Client: The target is a hemerythrin domain-containing protein from Actinomycetes.

Target sequence: MVENNEDVIELLQRQHREIRELFTQLQTAEDGQRRKVFRRLVRLLAAHETAEEEVVHPEIRDLEPAAESVVEARLGEEHRAKELLTTLEKMGPDADGFDTLLVQLRDDVLAHAEHEEREEFPMLRAHRPPERLRAMAATVRLAEAVAPTRPHPGTESAKANLLLGPPAAIIDRARDAIRAALRK

Starting minibinder sequence: SEELDRLRRLFERTKRGFDDYLDNFKEALEEIENYDGRLYKAARKAYLEIVRDFIAVIKAFEKWFANQ

Co-folded model of the target and the binder:
């Protein structure tokens, strides 16, 4: 069974530690492993940030008068990180300049995680009882489970792309239905 | 042909990845039932529709492969 005692703060902190570890692995990986580790980092970051945007930040925005500006700063950080990650994906790990941008992404993501842990998580702990925080964790896990896995632009033929399209479309419809339910 | 073999292998990998996706989705769906019945109902509906639609996709591709 899933860890039903873990609250959303503990869940997100654990994911921040996983992200930190993946950056370390990527910086020390041999060339053959770098691509694999980078794919894992991309998947975890995308799912993590999607769940924050859909579940976590909306819950925080209304907790205190200052909360809206705190949330807006986090959303700005996530937007910039997404742009850097997209650039790194297009470059590929063997391109000139990849390592320089990877360091910038790492610094930005770890600073973002620190800002959440220092400025958002105390607000959640102060304003939400433990059962609500556990419910938020379950909601985050659902949002992550349905979050898009980014299909890498491939070397696949036109016929191979026809194979990949219907599954992706099916997932997109499920994600849209769940996002709609989260807003209500 | 070589291309057909590649497409078969891609299909099998995609099918396994989608099965894993469905397993993770079902696990999270069962957890949310304990916390949010409205979200559970919407997510369960989405889950069942995905399963139905993916079975249809699998059948269509198996039929296509059989005609090659």
């Amino acid at each position: 069974m899933v860890e039903n005692n873990e609250d959303v703060i503990e869940l997100l902190q654990r994911q921040h530690r996983e992200i930190r570890e993946l950056f370390t692995q990527l910086q020390t990986a041999e060339d053959g492993q770098r691509r694999k580790v980078f794919r894992r980092l991309v998947r975890l970051l995308a799912a993590h940030e999607t769940a924050e945007e859909e579940v976590v930040h909306p819950e925080i925005r209304d907790l205190e008068p200052a909360a809206e500006s705190v949330v807006e700063a986090r959303l700005g950080e996530e937007h910039r990180a997404k742009e850097l990650l997209t650039t790194l994906e297009k470059m590929g790990p063997d391109a000139d300049g990849f390592d320089t941008l990877l360091v910038q992404l790492r610094d930005d993501v770890l600073a973002h995680a620190e800002h959440e842990e220092r400025e958002e998580f105390p607000m959640l702990r102060a304003h939400r009882p433990p059962e609500r925080l556990r419910a938020m964790a379950a909601t985050v896990r659902l949002a992550e489970a349905v979050a898009p896995t980014r299909p890498h632009p491939g070397t696949e033929s036109a016929k191979a792309n026809l194979l990949l399209g219907p599954p992706a479309a099916i997932i997109d419809r499920a994600r849209d239905a769940i996002r709609a339910a989260l807003r209500k | 042909s070589e291309e057909l073999d590649r497409l078969r292998r891609l299909f099998e990998r995609t099918k396994r990845g989608f099965d894993d996706y469905l397993d993770n989705f079902k696990e999270a769906l069962e957890e949310i039932e304990n916390y949010d019945g409205r979200l559970y109902k919407a997510a369960r509906k989405a889950y069942l529709e995905i399963v139905r639609d993916f079975i249809a996709v699998i059948k269509a591709f198996e039929k296509w492969f059989a005609n090659q």

Consultant: The structures and binding outcomes here are all computed predictions, not measurements.

Client: The first design is L39→Y in the binder's second helix, where the leucine rests against target L142 and L182. Is predicted binding lower or higher afterward?

Consultant: Much lower, so the starting design remains the incumbent. The variant has no reliable modelled placement. Tyrosine is probably too bulky, or its hydroxyl too polar, for the space beside those target leucines.

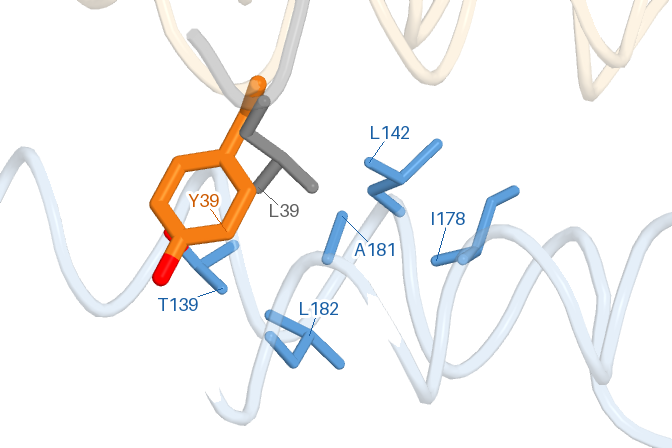
Binder L39→Y is overlaid on the incumbent's pose, with the old side chain gray, the new one orange and target residues including L142 and L182 blue. In every panel, a dashed line is a polar contact in that particular model; some don't hold up in repeat predictions, and the text doesn't count them.

Client: Binder R38, in the second helix, touches target K184 and hydrogen-bonds to its backbone. True or false: R38→K weakens predicted binding.

Consultant: False; it barely shifts, and the incumbent stays. The lysine makes no lasting target contact, which suggests that the arginine's interactions contribute little.

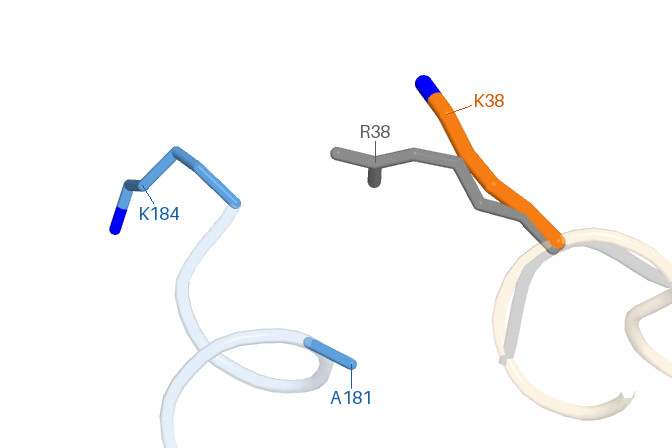
Binder R38→K is shown with target A181 and K184.

Client: Now F11→D with E31→D, in the binder's first helix. F11 has no stable target contact, while E31 touches target A138 and forms a salt bridge with R141. Would the pair impair modelled recognition?

Consultant: It would, and neither is kept. The new contacts are uncertain. A shorter acid may reach target R141 poorly, or losing F11 may destabilize the binder, but the effects cannot be separated.

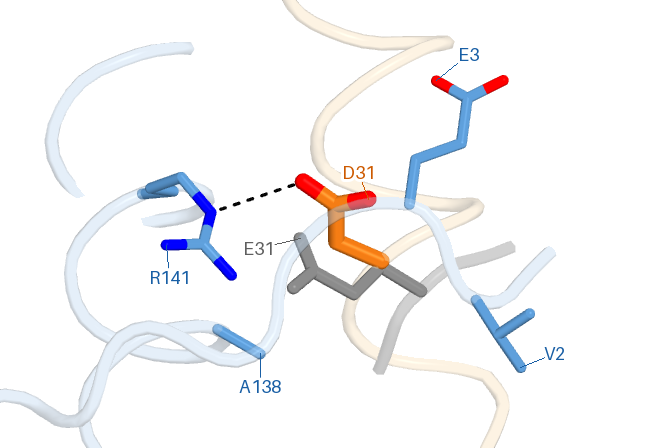
Binder E31→D is shown with target residues including A138 and R141.

Client: Binder Y35, at the end of the first helix, lies across target R134, A135 and A138. Any predicted binding penalty from Y35→L?

Consultant: Yes, a penalty, so tyrosine stays. No dependable pose emerges, but leucine may cover this stretch of target helix less well than a broad aromatic ring.

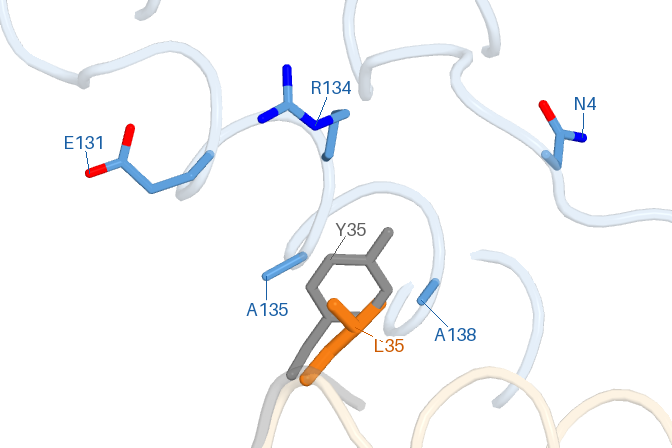
Binder Y35→L is shown with target residues including R134, A135 and A138.

Client: Binder A46, in the second helix, meets target A174. Is A46→E expected to strengthen binding?

Consultant: No, it is predicted to weaken it greatly, and the incumbent holds. The binder's placement becomes uncertain. A contact between alanines probably leaves little room for glutamate and nothing to offset its charge.

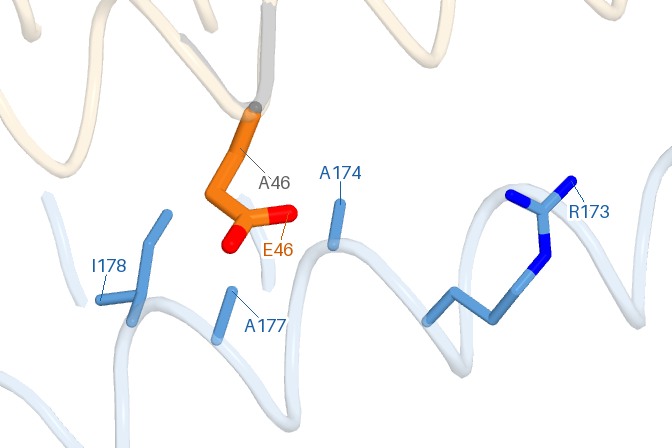
Binder A46→E is overlaid on the incumbent's pose beside target R173, A174, A177 and I178.

Client: Binder A28, in the first helix, sits against target L142. Does A28→I lower or raise computed binding?

Consultant: It lowers it sharply, so alanine stays. There is no trustworthy pose to inspect. Although isoleucine is hydrophobic, its branched bulk may hold the binder away from the target helix.

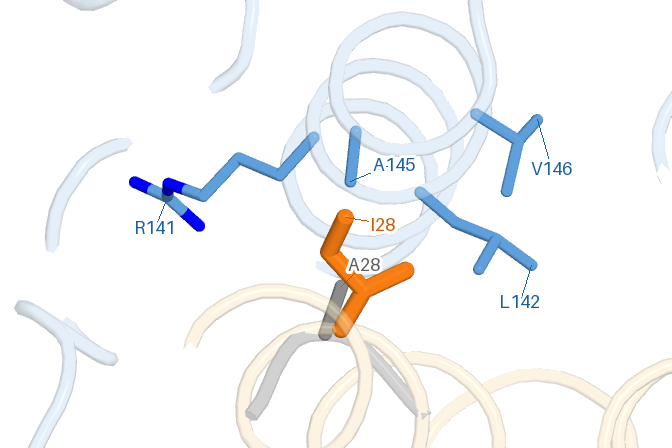
Binder A28→I is overlaid on the incumbent's pose beside target R141, L142, A145 and V146.

Client: Back to binder A46, opposite target A174. True or false: A46→G makes a weaker binder in the predictions.

Consultant: True, far weaker, and it is dropped. No convincing pose results. Glycine removes the contacting methyl group and may loosen the helix. Together with the glutamate result, this suggests a need for a small, helix-favoring side chain.

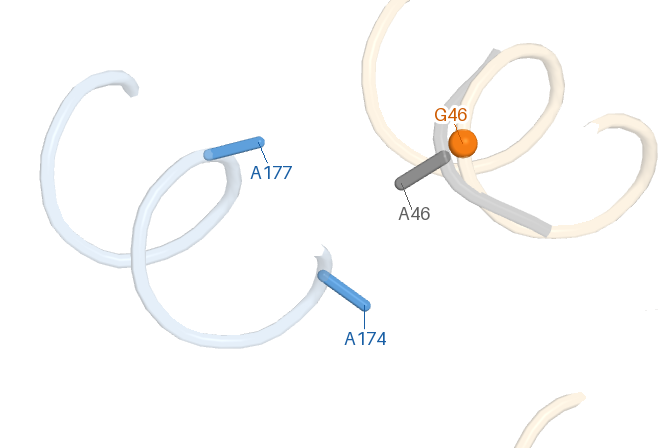
Binder A46→G is overlaid on the incumbent's pose beside target A174 and A177.

Client: Y35→E replaces the binder ring that covers target R134, A135 and A138. Is it true that modelled recognition would suffer?

Consultant: True, severely, so the incumbent stands. The complex is too uncertain to show any pairing with target R134. A negative charge apparently cannot make up for the ring's surface.

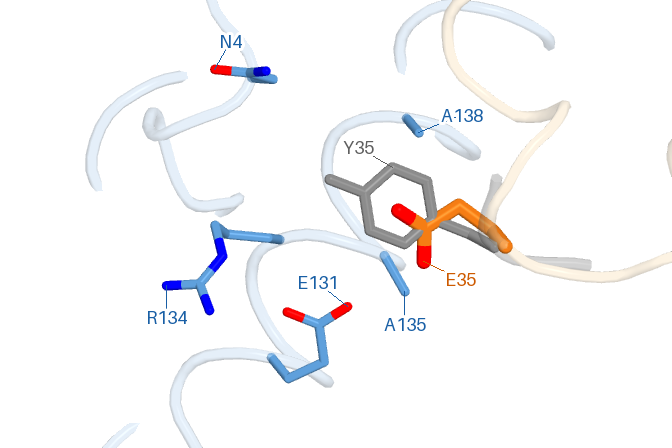
Binder Y35→E is overlaid on the incumbent's pose near target E131, R134, A135 and A138.

Client: Binder F61, late in the second helix, contacts target L163. Does F61→T carry a predicted binding penalty?

Consultant: None; it brings a large bonus, and this design becomes the incumbent. T61 only grazes target L163, and binder R38 loses its hydrogen bond to the target K184 backbone. Those contacts do not explain the gain, though a smaller residue may let the helix seat more easily.

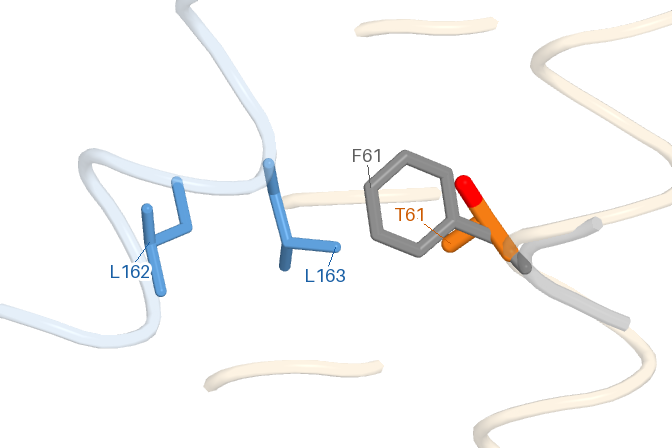
Binder F61→T is shown with target L162 and L163.

Client: With T61 carried forward, binder Y35 still touches target R134, A135 and A138. Is Y35→V likely to strengthen predicted binding?

Consultant: No, it weakens it and is not kept. Valine retains target A135 and A138 but misses R134, possibly for lack of reach. Binder F25 and A43 gain contact with target I178, apparently without compensating.

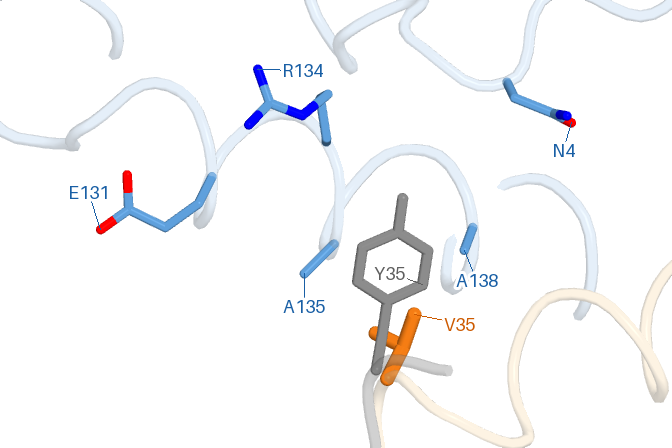
Binder Y35→V is shown with target residues including R134, A135 and A138.

Client: Next are A42→Y and D53→E in the binder's second helix. A42 brushes target I178 and A181; D53 touches target I170 and forms a salt bridge with R173. Is predicted binding lower or higher?

Consultant: Far lower, and both are discarded. The binder has no credible placement. Tyrosine may crowd the target helix, or the longer acid may fit poorly; neither substitution is tested alone.

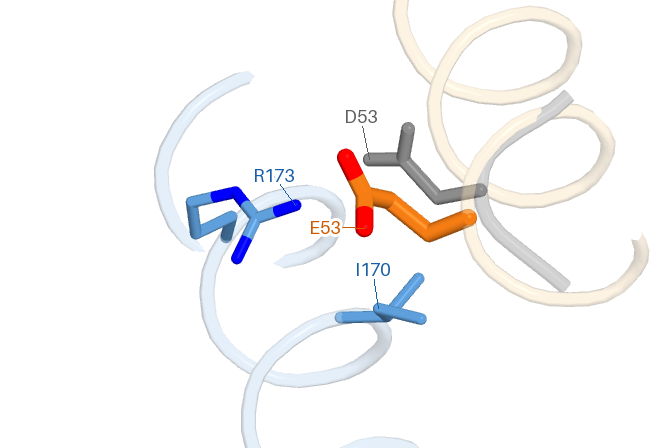
Binder D53→E is overlaid on the incumbent's pose beside target I170 and R173.

Client: Binder I50, midway along the second helix, rests on target I170 and A174. True or false: I50→T weakens computed binding.

Consultant: False, it becomes much stronger, so the new incumbent carries T50 and T61. T50 keeps target I170 but loses A174, and binder T14 loses contact with target L164. Lost contacts do not account for the improvement; less bulk may allow a better fit between the helices.

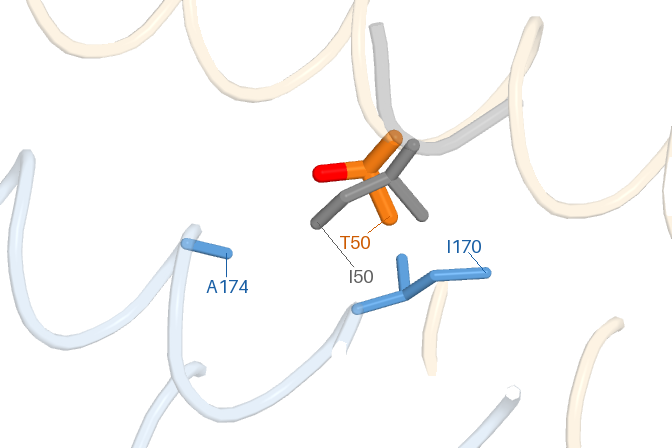
Binder I50→T is shown with target I170 and A174.

Client: In this incumbent, binder Y35 reaches target E131 as well as R134, A135 and A138. Would Y35→H impair predicted recognition?

Consultant: Yes, greatly, so tyrosine stays. The binder shifts, and histidine finds no persistent target contact. Binder E31 stops nestling against target R141, while target A181 loses its backbone hydrogen bond from binder R38 and its contact with binder L39. Since leucine, glutamate and valine also fare worse, tyrosine's large ring may help position this end of the binder.

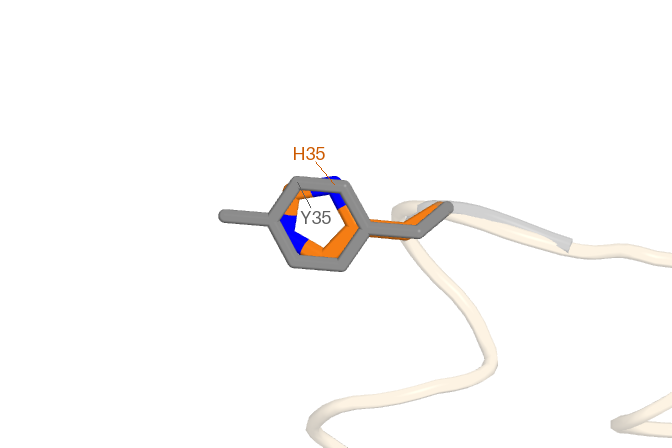
Binder Y35→H is shown with the old binder overlaid on the new pose and no target residue near enough to draw.

Client: Now F18→M with D53→G. Binder F18, in the first helix, touches target P167, while binder D53 still meets target I170 and pairs with R173. Any predicted penalty?

Consultant: None; it is a bonus, and both join the incumbent. M18 keeps target P167, while G53 gives up the salt bridge and only skims target I170. Binder F54 gains contact with target P167. A flexible methionine or the room left by glycine may let that ring settle, but neither substitution can take sole credit.

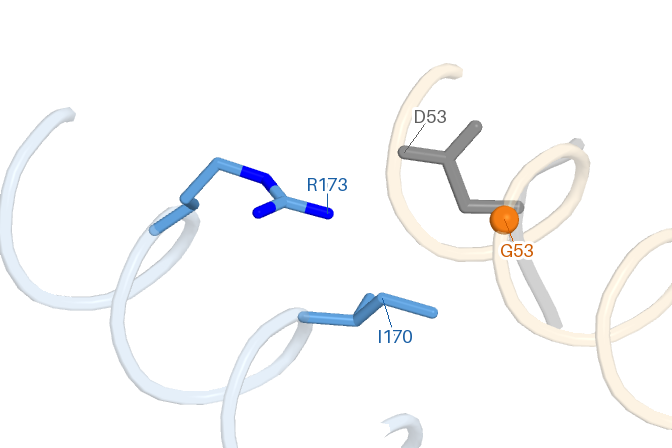
Binder D53→G is shown with target I170 and R173.

Client: Binder R38 now lacks a consistent target contact, and binder L39 lies against target L142 and L182. Could you tell me whether R38→E with L39→Y is expected to hurt the interaction?

Consultant: Yes, it is predicted to hurt badly, and the incumbent is unchanged. The pose is unresolved. L39→Y alone is very damaging in the starting design, so crowding by tyrosine could suffice; the charge reversal's share is unknown.

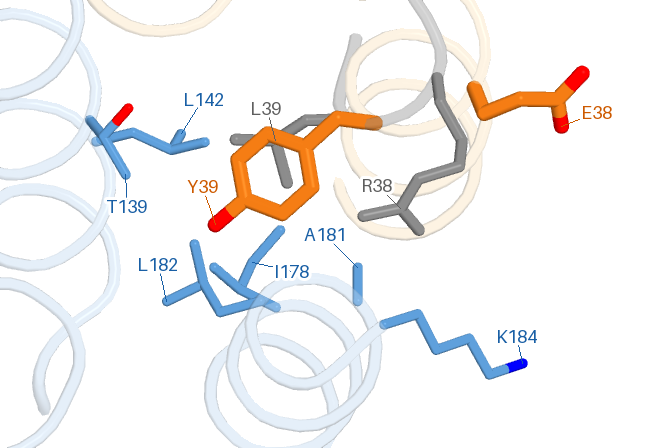
Binder R38→E and L39→Y are overlaid on the incumbent's pose near target residues including L142, L182 and K184.

Client: Binder L10, early in the first helix, contacts target A160, L163 and L164. Is L10→Y likely to strengthen modelled binding?

Consultant: No, it is about neutral, so leucine stays. Tyrosine keeps only target A160, while binder T14 regains target L164. These changes may roughly cancel.

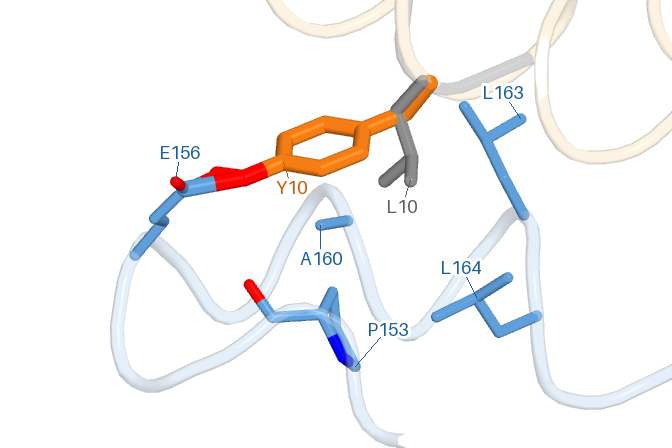
Binder L10→Y is shown with target residues including A160, L163 and L164.

Client: Binder Y21, in the first helix, touches target V146 and I171 and hydrogen-bonds to the V146 backbone. Binder F54, in the second, covers target P167, I170 and I171. Is predicted binding lower or higher after Y21→S with F54→L?

Consultant: Much lower, and neither is kept. No reliable arrangement emerges. Removing both rings probably leaves the hydrophobic surface around target I171 poorly covered, though their separate contributions are unknown.

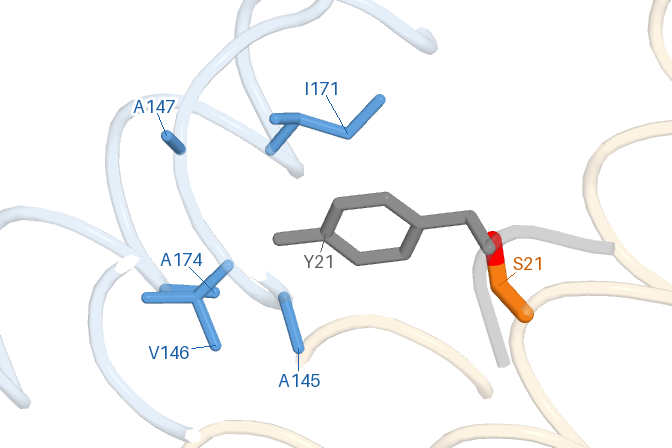
Binder Y21→S is overlaid on the incumbent's pose near target residues including V146 and I171.

Client: Which design is best overall?

Consultant: The one carrying F18→M, I50→T, D53→G and F61→T. It is predicted to bind far better than the start, with a confidently modelled interface.

Its sequence: SEELDRLRRLFERTKRGMDDYLDNFKEALEEIENYDGRLYKAARKAYLETVRGFIAVIKATEKWFANQ

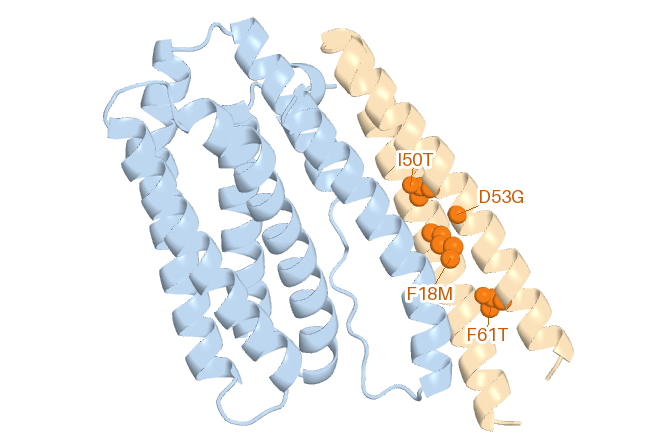
The final complex has the target in pale blue, the binder in pale orange and the side chains that differ from the start as orange spheres.

Client: What does this target want from a binder?

Consultant: The predictions favor a largely hydrophobic face with carefully sized side chains. Binder F25, A28, I32, L39 and A43 gather around target L142. Binder M18, Y21 and F54 cover the patch formed by target V146, P167, I170 and I171, while binder L7 and L10 meet target A160 and L163. At the edge, binder E31 pairs with target R141. Several of these roles rest on modelled contacts alone.

On the binder, the substitutions favor tyrosine at 35, leucine at 39, alanine at 28 and 46, and threonine over the larger starting residues at 50 and 61. Methionine at 18 with glycine at 53 is supported only as a pair, as is keeping the rings at 21 and 54. Position 10 tolerates tyrosine, and 38 tolerates lysine.

The predictions argue against added bulk at 28 or 39, glutamate or glycine at 46, and smaller replacements for Y35. They also suggest that fit matters more than preserving every polar contact, since the best design does without the salt bridge to target R173 and the hydrogen bond to target K184.